# Mutating a nanobody against a Microbacteriaceae polyketide cyclase family protein

The target is a Microbacteriaceae protein of the polyketide cyclase / dehydrase and lipid transport family, or possibly one domain of it. Its site combines a largely hydrophobic helical stretch with strands and loops bearing several arginines.

Target sequence: MEYVRSINVAGPIDQVASLYVDMALWPEWQPELLSVEVLEGAPPATGGRSRLTYRRGRGTMVMTESISLSDLPGTWNAVYEAPGIHNICDTRFVAVDAHTTLVEQRNVFRLSGMMRIVGVLFRNAFPHETQKSLRIYKGFVEKRLGTTP

Starting nanobody: QVQLVESGGGLVQAGGSLRLSCAASGSTSGIGLTGWYRQAPGKQRELVAAITTGGRTEYADSVKGRFTISRGNAKNTVYLQMNSLSVEDTAVYYCAAYELYTGGRLPPTPGDSYWGQGTQVTVSS

Every structure and binding outcome here is computed, and none is measured. Numbering runs sequentially along each chain, without an antibody scheme. Each round mutates the parent, meaning the best design so far.

## Round 1: T52N

Binder T52, in CDR2, rests against target L121 and F122. Does T52N retain, exceed or fall short of the parent's binding?

It is predicted to exceed it, and T52N is carried forward. N52 keeps the F122 contact and hydrogen-bonds to the L121 backbone, taking over a bond from binder R56. Asparagine's longer reach may anchor CDR2 better, and a new salt bridge from binder E58 to target R116 could also help.

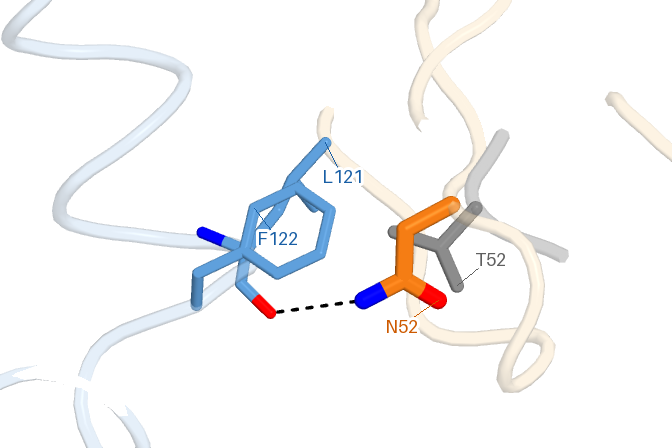
T52N beside target L121 and F122, with the old side chain gray, the new one orange and target residues blue. These views use one predicted model apiece and draw its polar contacts as dashes; the discussion ignores those that don't recur across predictions.

## Round 2: D112N

Binder D112, in CDR3, forms a salt bridge with target R58. What is the binding verdict on D112N?

The prediction shows no real change, so the parent stays. N112 has no steady target contact, which suggests the bridge contributes little, though a new one between binder R105 and target E65 may compensate.

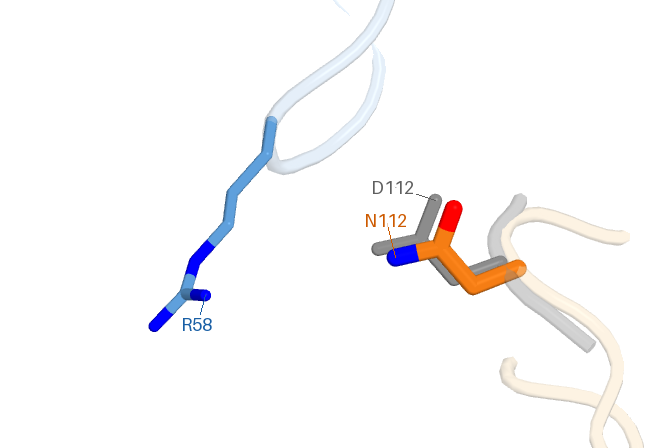
D112N with target R58.

## Round 3: G32F

Binder G32, in CDR1, only grazes target F122. What does G32F do to the strength of the complex?

It weakens the modelled complex and is dropped. Both F32 and binder L33 now lie against F122, so the contacts do not explain the loss. The loop may need glycine's flexibility.

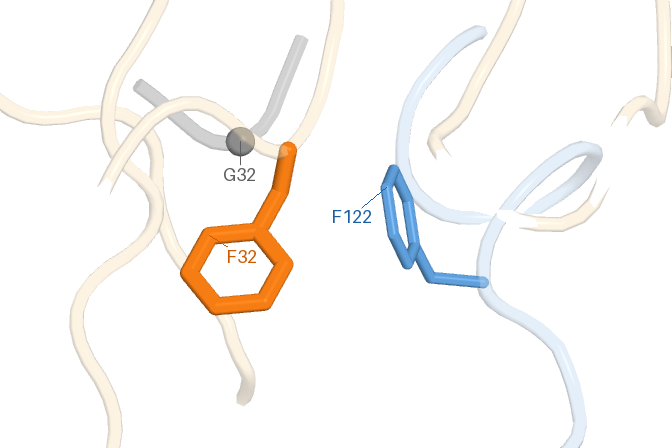
G32F with target F122.

## Round 4: T109E

Binder T109, in CDR3, hydrogen-bonds to target R56 and touches target M61 and M115. Would you expect T109E to destabilise the complex?

Yes, it is predicted to, and the parent stands. E109 forms a salt bridge with R56 and keeps M61 but loses M115. Placing a charge among methionines probably costs more than the bridge returns.

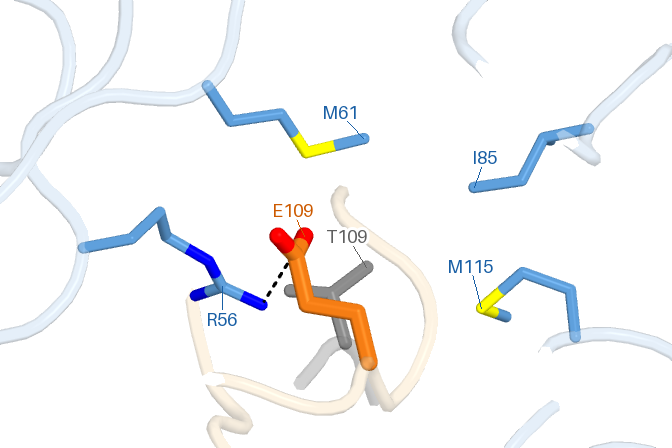
T109E amid target R56, M61, I85 and M115.

## Round 5: A50S

Binder A50, in CDR2, sits just within reach of target I117 and L121. Does A50S match, beat or trail the parent?

It trails in predicted binding and is set aside. S50 makes the same faint contacts, leaving no clear explanation. A hydroxyl may be poorly suited to these nonpolar surroundings.

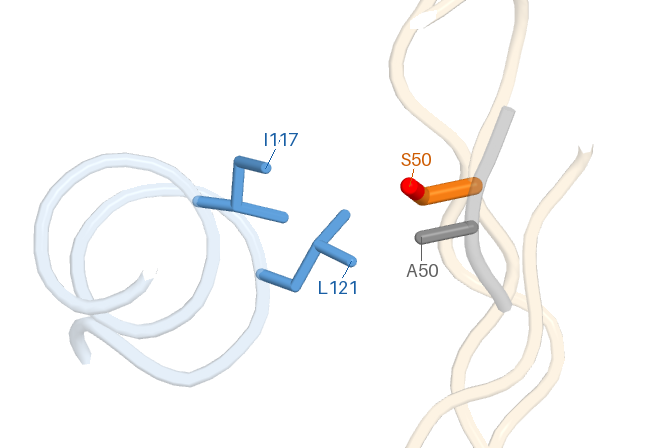
A50S near target I117 and L121.

## Round 6: G103R

Binder G103, in CDR3, hydrogen-bonds through its backbone to target R56. What is the verdict on G103R?

Unfavorable: predicted binding is far weaker, so glycine stays. R103 forms a salt bridge with target E32, but the backbone bond disappears. A large side chain likely disturbs the turn that presents that backbone.

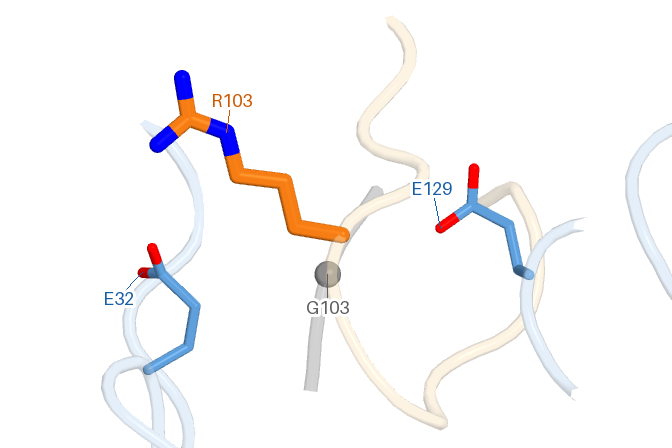
G103R with target E32 and E129.

## Round 7: D112K

D112K reverses the CDR3 charge that pairs with target R58. What does that do to the complex?

Nothing notable is predicted, and the parent is unchanged. K112 puts a positive charge near R58. Together with D112N, this suggests that charge matters little here, perhaps because water screens it.

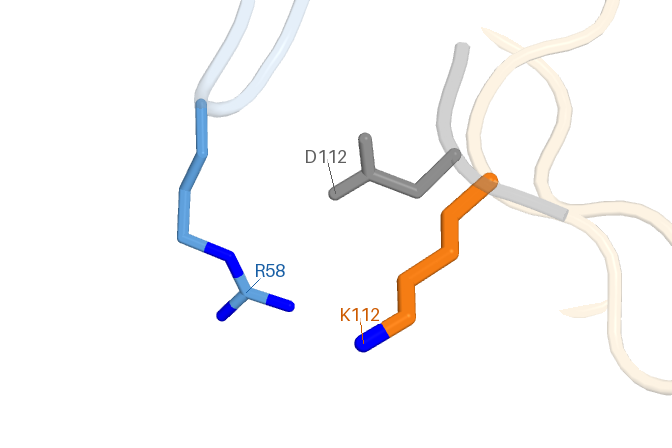
D112K with target R58.

## Round 8: R105S

Binder R105, in CDR3, hydrogen-bonds to target Y20 and Y80 and leans on target W29 and Q30. Would you expect R105S to destabilise the complex?

No, the modelled complex is stabilised, and this variant becomes the parent. S105 touches target S133 and makes a backbone hydrogen bond to target E129, while the backbone of binder P107 gains one to target R56. The smaller residue may let the loop settle closer.

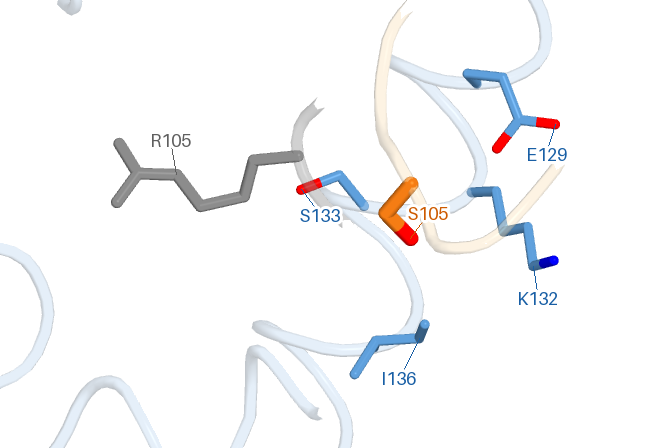
R105S near target E129, K132, S133 and I136, with the old binder laid onto the new pose.

## Round 9: T102Q

Binder T102, in CDR3, only brushes target R56. Does T102Q retain, exceed or fall short of the parent's binding?

It is predicted to retain it, and T102 stays. Q102 skims target R56, F122, A125 and E129, apparently too loosely to matter.

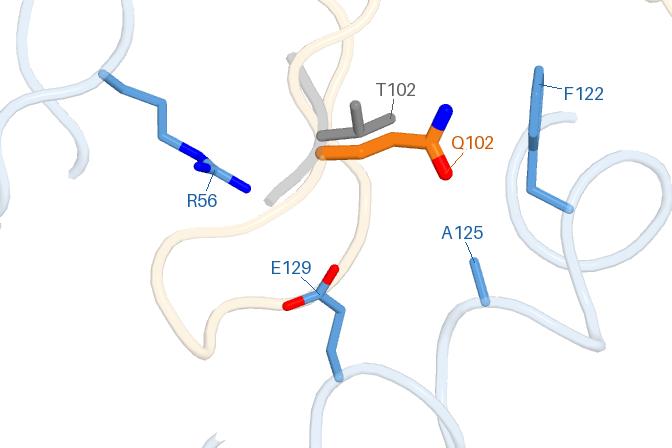
T102Q among target R56, F122, A125 and E129.

## Round 10: E58L, L100V and T109Y

Binder E58, in CDR2, pairs with target R116 and touches target V120. In CDR3, L100 meets target V118 and F122, while T109 hydrogen-bonds to target R56 and touches target M61. What is the verdict on E58L, L100V and T109Y together?

Favorable: predicted binding is stronger, and all three join the parent. L58 covers target I117 and V120, V100 keeps F122, and Y109 nestles against target M61, I85 and M115. Added hydrophobic contact plausibly outweighs the lost polar bonds, although no single mutation can take the credit.

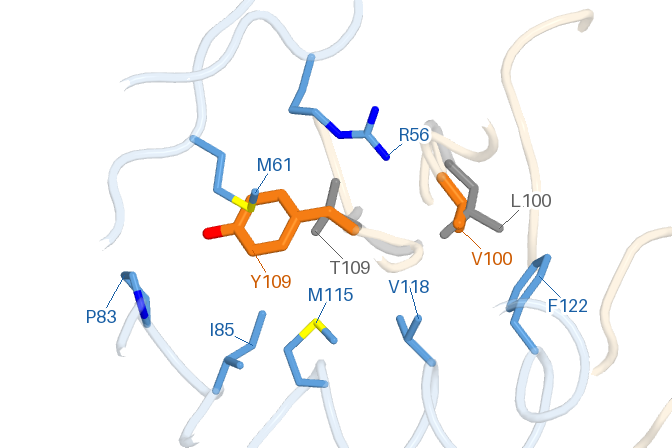
T109Y and L100V with target R56, M61, I85, M115, V118 and F122.

## Round 11: V100W, Y101E and T102Y

In the binder's CDR3, V100 and T102 touch target F122. Y101 lies along target R56 and G57, its backbone hydrogen-bonded to R56. How do V100W, Y101E and T102Y affect the complex?

They greatly weaken it in the prediction, and none is kept. W100 reaches target V118 and F122, E101 bonds to the G57 backbone, and Y102 scarcely meets target E129. Binder positions 101 and 103 lose their backbone bonds to R56, as does S105 to E129. The combination probably unseats the loop.

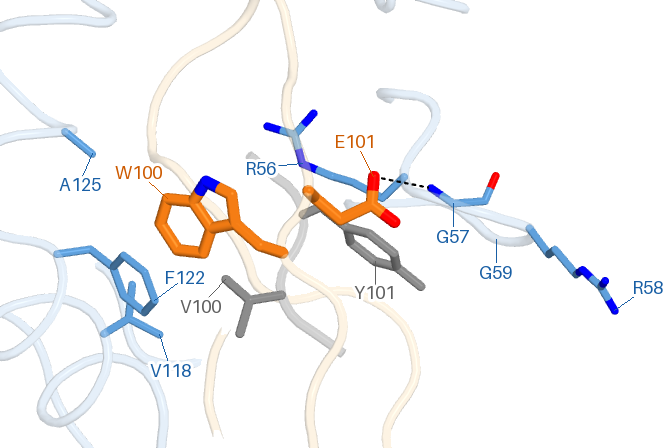
Y101E and V100W with target R56, G57, R58, V118 and F122.

## Round 12: R56Y

The binder's own R56, in CDR2, touches target L121 and the similarly charged R123. Would you expect R56Y to destabilise the complex?

No, computed stability stays about the same, and the parent remains. Y56 keeps L121 and hydrogen-bonds to target N124. Any benefit from removing the repulsion may be offset by losing contact with R123.

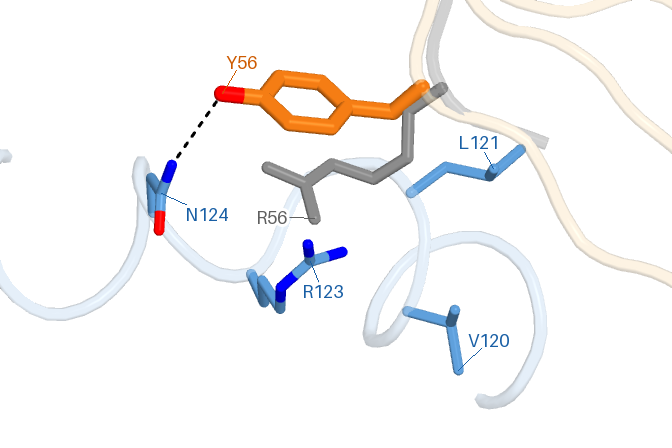
Binder R56Y with target V120, L121, R123 and N124.

## Round 13: L58N, Y98F and G103E

Binder L58, in CDR2, covers target I117 and V120. In CDR3, Y98 touches target M114, and the G103 backbone bonds to target R56 and E129. Does combining L58N, Y98F and G103E match, beat or trail the parent?

It trails in predicted binding and is discarded. N58 loses I117, F98 keeps M114, and E103 trades both bonds for one to the backbone of target G57. Positions 58 and 103 are the likelier causes, but their effects cannot be separated.

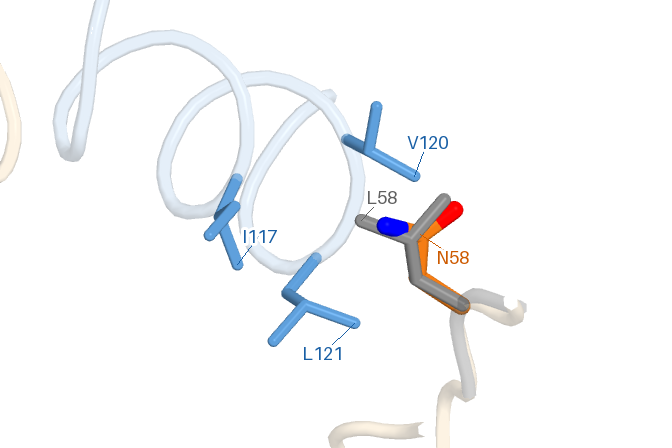
L58N with target I117, V120 and L121.

## Round 14: P108L

Binder P108, in CDR3, fits against target F122, A125 and F126. What is the verdict on P108L?

Predicted binding is much weaker, so proline stays. L108 keeps A125 and F126 but loses F122. The pose shifts, and binder Y101 and G103 lose their backbone bonds to target R56. Proline's compact, rigid ring likely holds the loop in shape.

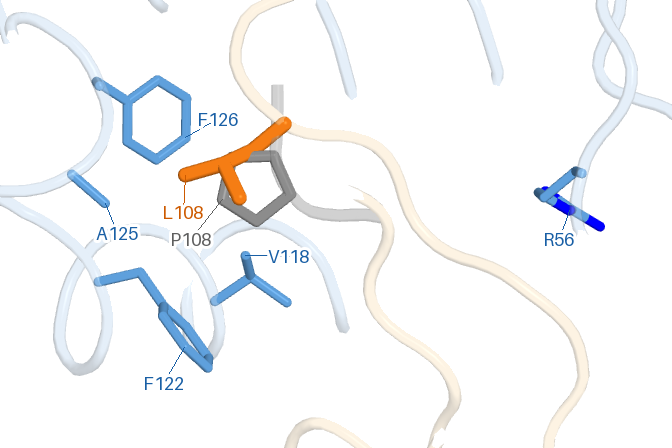
P108L with target R56, V118, F122, A125 and F126.

## Round 15: L33R

Binder L33, in CDR1, contacts target M114, L121 and F122. What does L33R do to the strength of the complex?

It weakens the modelled complex and is not adopted. R33 touches target I117 and L121 but leaves M114 and F122. This oily patch probably accommodates a charge poorly.

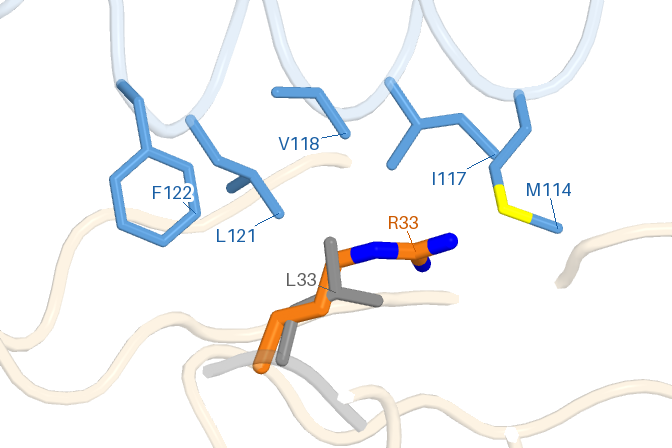
L33R amid target M114, I117, V118, L121 and F122.

## The resulting design

The best design is the round 10 variant, carrying T52N, E58L, L100V, R105S and T109Y. It is predicted to bind far better than the start, with a confidently modelled interface.

Final nanobody: QVQLVESGGGLVQAGGSLRLSCAASGSTSGIGLTGWYRQAPGKQRELVAAINTGGRTLYADSVKGRFTISRGNAKNTVYLQMNSLSVEDTAVYYCAAYEVYTGGSLPPYPGDSYWGQGTQVTVSS

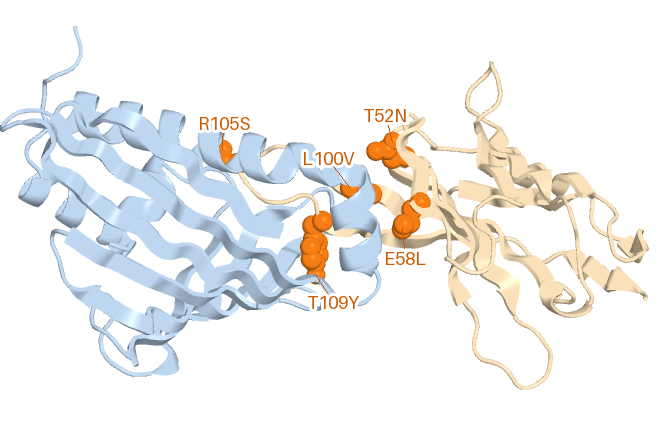
The whole final complex, with the target pale blue, the binder pale orange and side chains that differ from the start as orange spheres.

## What this target wants from a binder

The predictions favor nonpolar cover for the target's helical patch from M114 to F126, supplied by binder L33, L47, P108 and P110, with N52 bonding to the backbone beside it. Binder L58, V100 and Y109 are favored as a set.

They also favor a CDR3 whose backbone can hydrogen-bond to target R56 and E129. That appears to call for glycine at binder position 103, a small residue such as serine at 105 and proline at 108. Binder positions 56, 102 and 112 tolerate the single mutations tried.

The changes to avoid in the binder are arginine at 33 and glutamate at 109, which bring charge to hydrophobic surfaces, along with a bulky ring at 32 and serine at 50. A new salt bridge is predicted to be a poor trade when it costs hydrophobic contact or the loop's backbone bonds.